Scientist: The binder covers a largely helical surface, with adjoining loops, on an archaeal PIN domain-containing protein.
The target is MLGSLRESPRRSRMKSTILKALLDSTYLLPTFGIEIEGLTDEEVARLREAKIKGKVKLYCSPLSWIEIIGKVCREMEHAKIELDEIIDNAVKSLLKSRFYEWIHPNSEAVKLAFKLRRLGHKDNIDNLLYATSIKEGIILLTMDEDLKRFLTRNNLKTENLLDHKDLLEELEHHR
The starting 64-residue minibinder is MKKKYKYFDFVVKVKGPNGTNLKFFQSVKDFKTKEEAKNFIKEKFEKNGFKVTSIRLIVFEEEK

A model of the two together, with the target as the first chain:
């Protein structure tokens, strides 16, 4: 029984340590032709490969459509580009790819988002994304320093806020 | 080699009709070969007035 006990807890812990991350909408924009400063093609590829290999689970929120639609439409209007079929393929790429699972705020996350709003954080999409990450016990993948400052000022958890470089580093140390 | 691929993930660089350079991350699925998948993507963009300047495979998954 001695060897079994040591090995059993290790294998169980390794499976229970699969990283889970909820992406903010910034990380979804490259599918729609919008480049993100500080996010390289290699970094995107590494994250997607880690998902395929089962080292990480990546989540999206339907709330991100609000920001995606706004940003994509503004960018295409400025560039005077007709993208109807390209947008369809990009939407299918996002929804039908096996990179992302879609997650909704639960009741506890909604309650927390109300608290964040009352504390003065006015971006309710970010409130709901943060709250969802907290109540699900997962990483929030974001580069938003203003959110981090707000949370710190209000003595709220920030340890689950990572950017892609942080997450990739965590994946390097994960067995 | 009669394998079928679940998906291909490409970085697609294009030039728009007005000369604008754009870069897309696009996934496609259910193709037998990378070349068939690349041709599909090329045709989609060119039908809409883009000139495809590069298609590079970054991730793929084989069907088991």
How do they meet?

Colleague: The binder's second strand lies along target residues P30 to E35, with its other strands and helix reaching nearby hydrophobic and charged side chains. All structures and binding outcomes here are computed, not measured.

Scientist: Take Q26W. On that second strand, binder Q26 hydrogen-bonds to the target's N89 and T31 backbone.

Colleague: Predicted affinity is higher, making this the running best. Tryptophan keeps the backbone bond and rests against target T31, I86, N89, A90 and S93, so its broad ring probably covers this patch better.

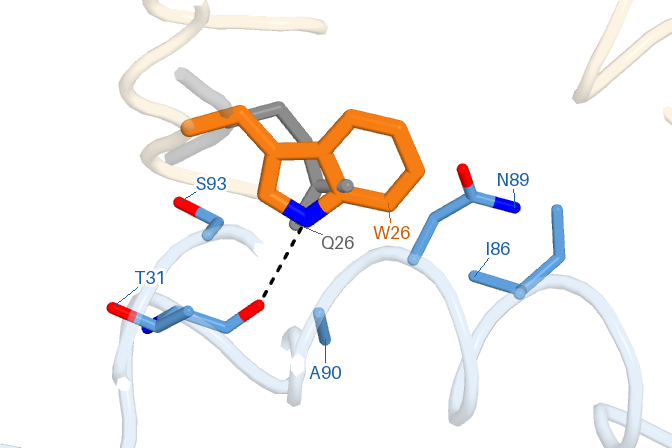
Q26W beside target T31, I86, N89, A90 and S93, with the old side chain gray, the new one orange and target residues blue. Only one of the repeated predictions is pictured each time, with dashes for its possible hydrogen bonds; the text goes by what most predictions agree on, which may be fewer bonds.

Scientist: What about K23H+F24L+I58Y? Binder K23 forms salt bridges with target E35 and D41, F24 touches target F32, G33 and I86, and third-strand I58 meets target A45.

Colleague: The modelled interaction gets far weaker. The binder has no reliable placement, so neither new contacts nor individual blame can be assigned.

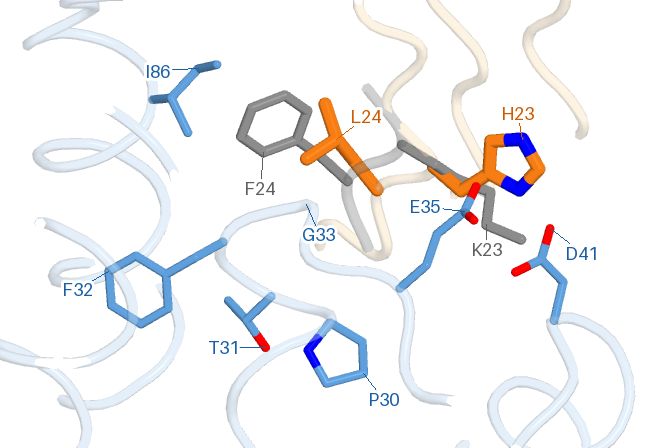
K23H+F24L near target F32, G33, E35, D41 and I86.

Scientist: And V12I+T20K+E61K? First-strand V12 has no steady contact, T20 grazes target A79 and I81, and E61 touches target I52 and pairs with target R98.

Colleague: This mutant has higher predicted affinity and becomes the running best. Binder K20 gains a salt bridge with target E75, K61 keeps only the I52 contact, and I12 stays uninvolved. The new bridge may help, but no edit is isolated.

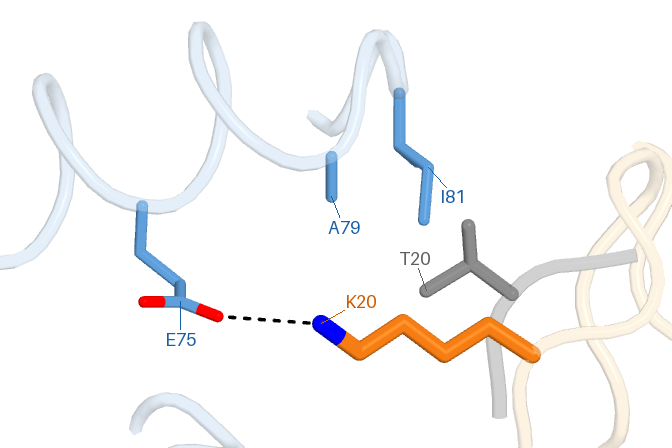
T20K near target E75, A79 and I81.

Scientist: How does F24V fare alone, replacing the ring against target F32, G33 and I86?

Colleague: Predicted affinity is much lower. Valine reaches only target G33, and neighboring binder residues lose contacts too. It seems too short to span this hydrophobic patch.

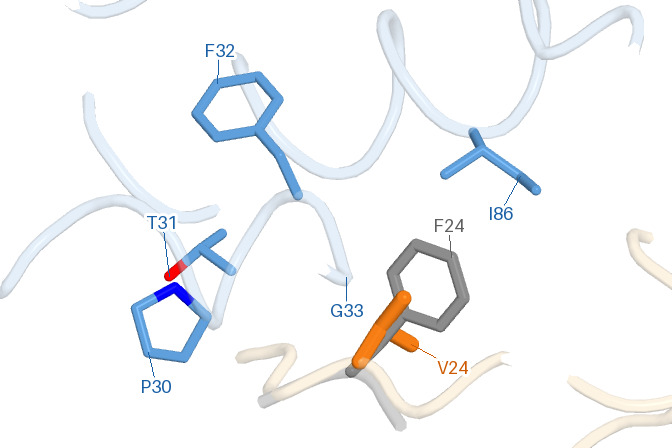
F24V near target F32, G33 and I86.

Scientist: Consider F25Y+W26L. Binder F25 makes backbone bonds with target P30 and T31 and lies against P30, D41, V44 and R48, while W26 covers its patch from T31 to S93.

Colleague: Together they weaken the modelled interaction. Tyrosine adds a hydrogen bond to target D41 but leaves R48, and leucine touches only target T31 and A90. Reduced coverage is a plausible cause, though either edit could contribute.

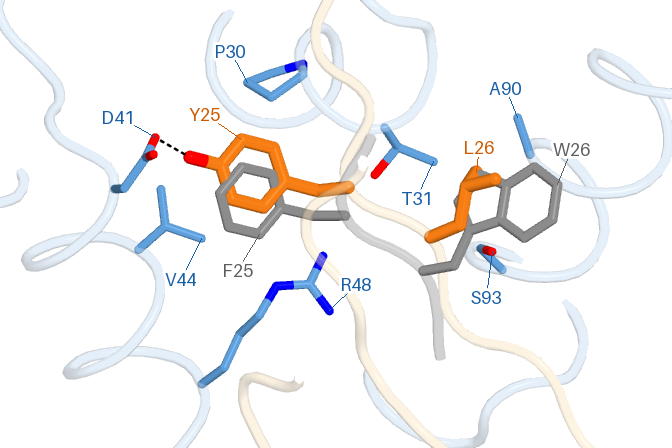
F25Y+W26L near target P30, T31, D41, V44, R48, A90 and S93.

Scientist: What happens with G16A+K61E? Binder G16, on the first strand, lacks steady contacts, and K61 touches target I52.

Colleague: The modelled interaction gets stronger, and both edits join the running best. Alanine brushes target I81. The restored glutamate pairs with target R98, which also engages binder D9 and S27. An acid probably suits that arginine better than lysine does, although alanine may share the credit.

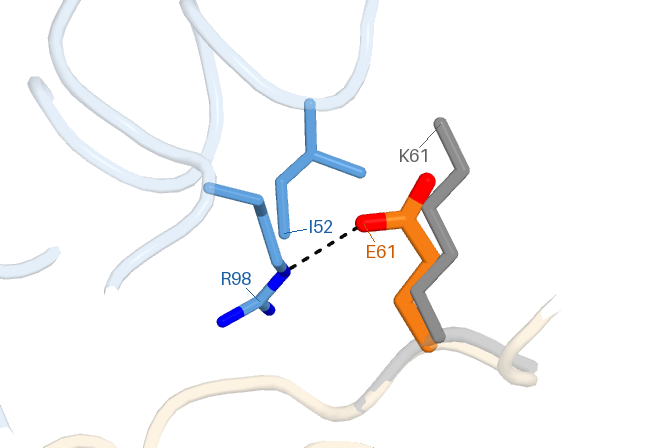
K61E near target I52 and R98.

Scientist: On the binder's helix, N48 hydrogen-bonds to target E85. What does N48D do?

Colleague: It lowers predicted affinity. Aspartate still touches E85 but loses the bond, likely because it replaces a hydrogen-bond donor with a negative charge beside another acid.

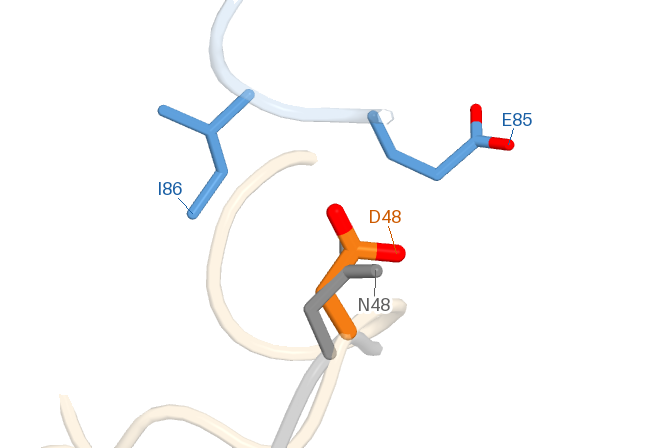
N48D near target E85 and I86.

Scientist: And K29R, where the second-strand lysine only skims target K96?

Colleague: The modelled interaction is weaker. Arginine reaches target S97 and R98, and R98 loses its bonds to binder D9 and S27. Bringing like charges together may unsettle that network.

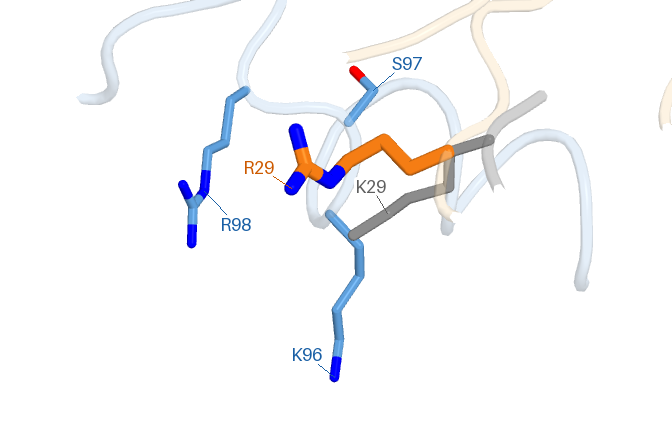
K29R near target K96, S97 and R98.

Scientist: What about W26Q, replacing the ring against target T31, I86, N89, A90 and S93?

Colleague: Predicted affinity drops. Glutamine retains most of those contacts, but both it and binder F24 lose target I86. This again suggests that tryptophan's bulk matters.

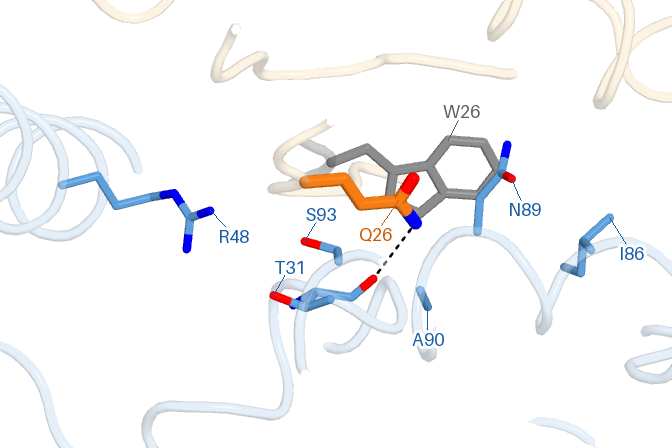
W26Q near target T31, I86, N89, A90 and S93.

Scientist: Take F25Y+W26F+I58V. Binder F25 lies on target P30, D41 and V44, W26 on that same broad patch, and I58 on target A45.

Colleague: Here the modelled interaction weakens. Tyrosine bonds to target D41, valine shifts to target I52, and phenylalanine touches only target N89. A smaller ring may not substitute for tryptophan, but the three effects are entangled.

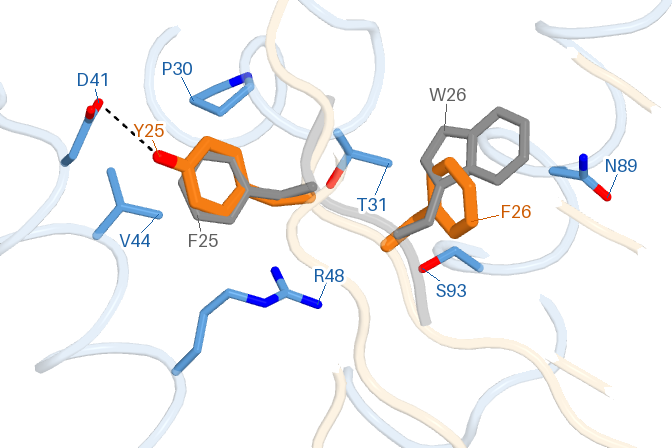
F25Y+W26F near target P30, T31, D41, V44, R48, N89 and S93.

Scientist: Suppose K29R+N48D come together, replacing the light contact with target K96 and the bond to target E85?

Colleague: Predicted affinity is lower than for the running best. Aspartate bonds to the backbone of target E85 and I86, and arginine to that of S97. Yet target R98 again loses binder D9 and S27, perhaps outweighing those gains.

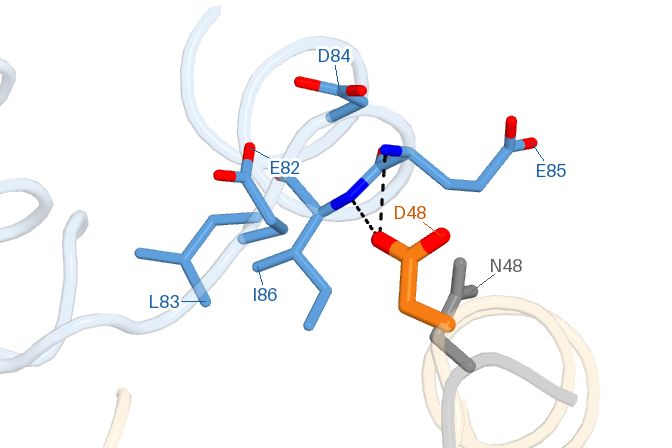
N48D beside target residues E82 to I86.

Scientist: And F24V+K47N+F50P? Binder F24 touches target F32, G33 and I86, helical K47 pairs with target E85, and loop residue F50 covers target I81 and L83.

Colleague: The modelled interaction weakens sharply. Valine keeps only target I86, proline hardly reaches it, and asparagine has no steady partner. F24V was very costly alone, so the other edits' share is unclear.

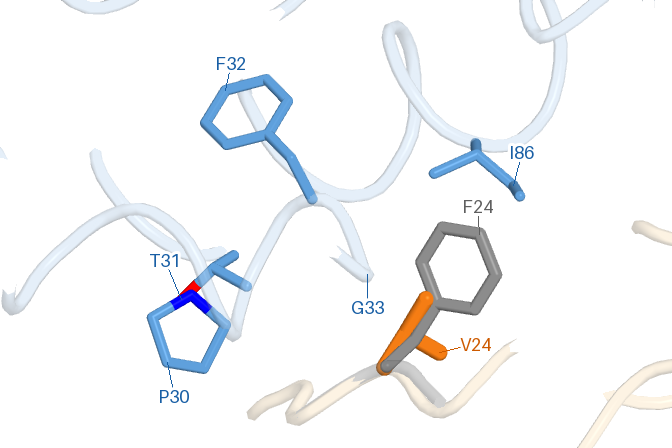
F24V near target F32, G33 and I86.

Scientist: What of K23M, at the lysine bridging target E35 and D41?

Colleague: Predicted affinity falls steeply. Methionine still touches D41 but forms neither salt bridge, and bonds to target R98 also disappear. This acidic pair apparently needs a positive charge, not merely a long side chain.

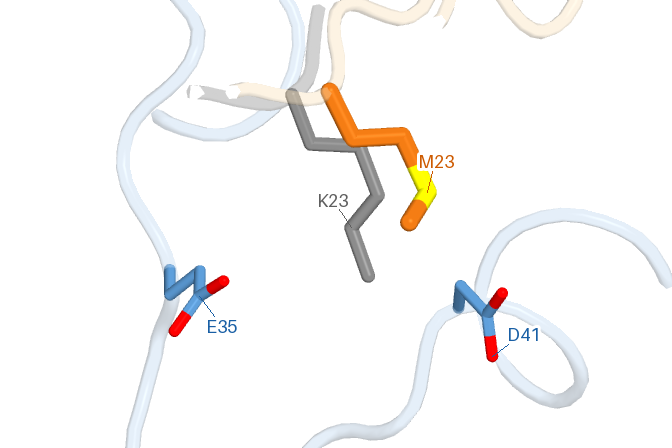
K23M between target E35 and D41.

Scientist: Consider K13H+N48Y+I58A. First-strand K13 pairs with target D41, N48 bonds to target E85, and I58 touches target A45.

Colleague: The result is a much weaker modelled interaction. Histidine scarcely meets D41, tyrosine lies against E85 without bonding, and alanine has no steady contact. Each edit removes an interaction, so the losses may add up.

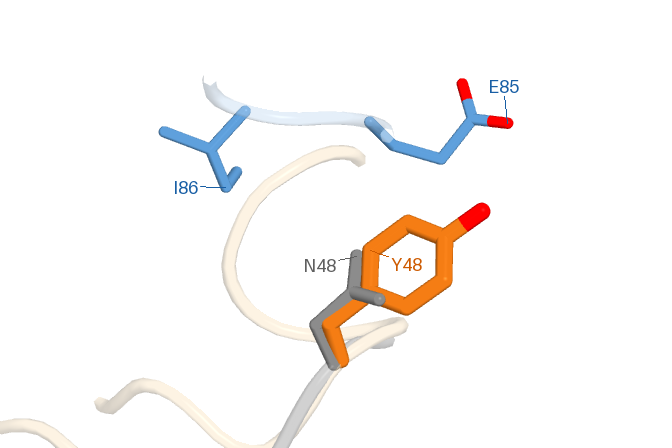
N48Y near target E85 and I86.

Scientist: And K20I, where the binder's lysine pairs with target E75?

Colleague: Predicted affinity is about unchanged, and the running best keeps lysine. Isoleucine touches target A79 instead. Either the bridge contributes little or the new packing makes up for it.

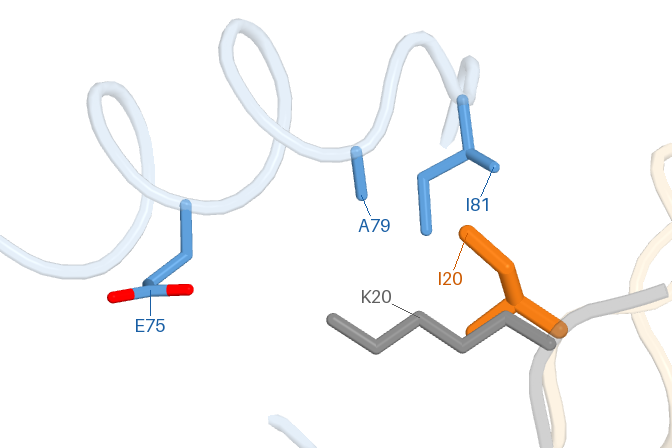
K20I near target E75, A79 and I81.

Scientist: How about L22M+K44Q+N48D? Second-strand L22 grazes target G33 and I81, helical K44 pairs with target E85 and touches N89, and N48 bonds to E85.

Colleague: The modelled interaction stays about level, so these edits are not kept. Methionine settles against target G33 and I81, glutamine bonds to N89, and aspartate bonds to the backbone of D84 through I86. These gains may offset the lost salt bridges, including both to E85.

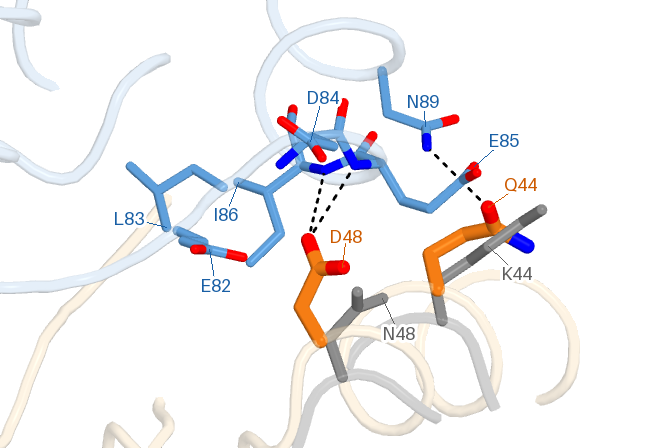
K44Q+N48D near target E82 to I86 and N89.

Scientist: Which design is best overall?

Colleague: The one carrying V12I+G16A+T20K+Q26W, with position 61 back to glutamate. Its predicted affinity is far higher than the starting design's, and its interface is confidently modelled.
Its sequence is MKKKYKYFDFVIKVKAPNGKNLKFFWSVKDFKTKEEAKNFIKEKFEKNGFKVTSIRLIVFEEEK

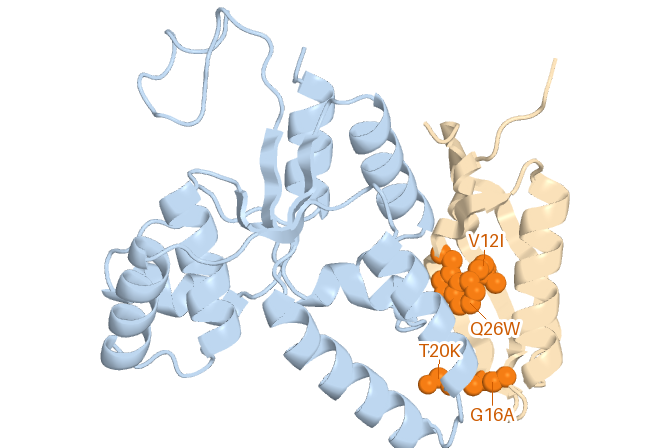
The final complex, with the target pale blue, the binder pale orange and side chains differing from the start as orange spheres.

Scientist: So what does this target want from a binder?

Colleague: The predictions favor a strand bonded to the backbone of target P30 and T31. It carries lysine at 23 for target E35 and D41, phenylalanine at 24 for target F32, G33 and I86, and tryptophan at 26 for the patch around target A90. Support for binder F25, K13 and I58 is less direct, since they change only in combinations.

Around that core, the predictions favor acids at binder 9 and 61 facing target R98, and asparagine at 48 facing target E85, while position 20 accepts lysine or isoleucine. They argue against shrinking the rings at 24 and 26, removing the charge at 23, placing arginine at 29, or introducing aspartate at 48 on its own.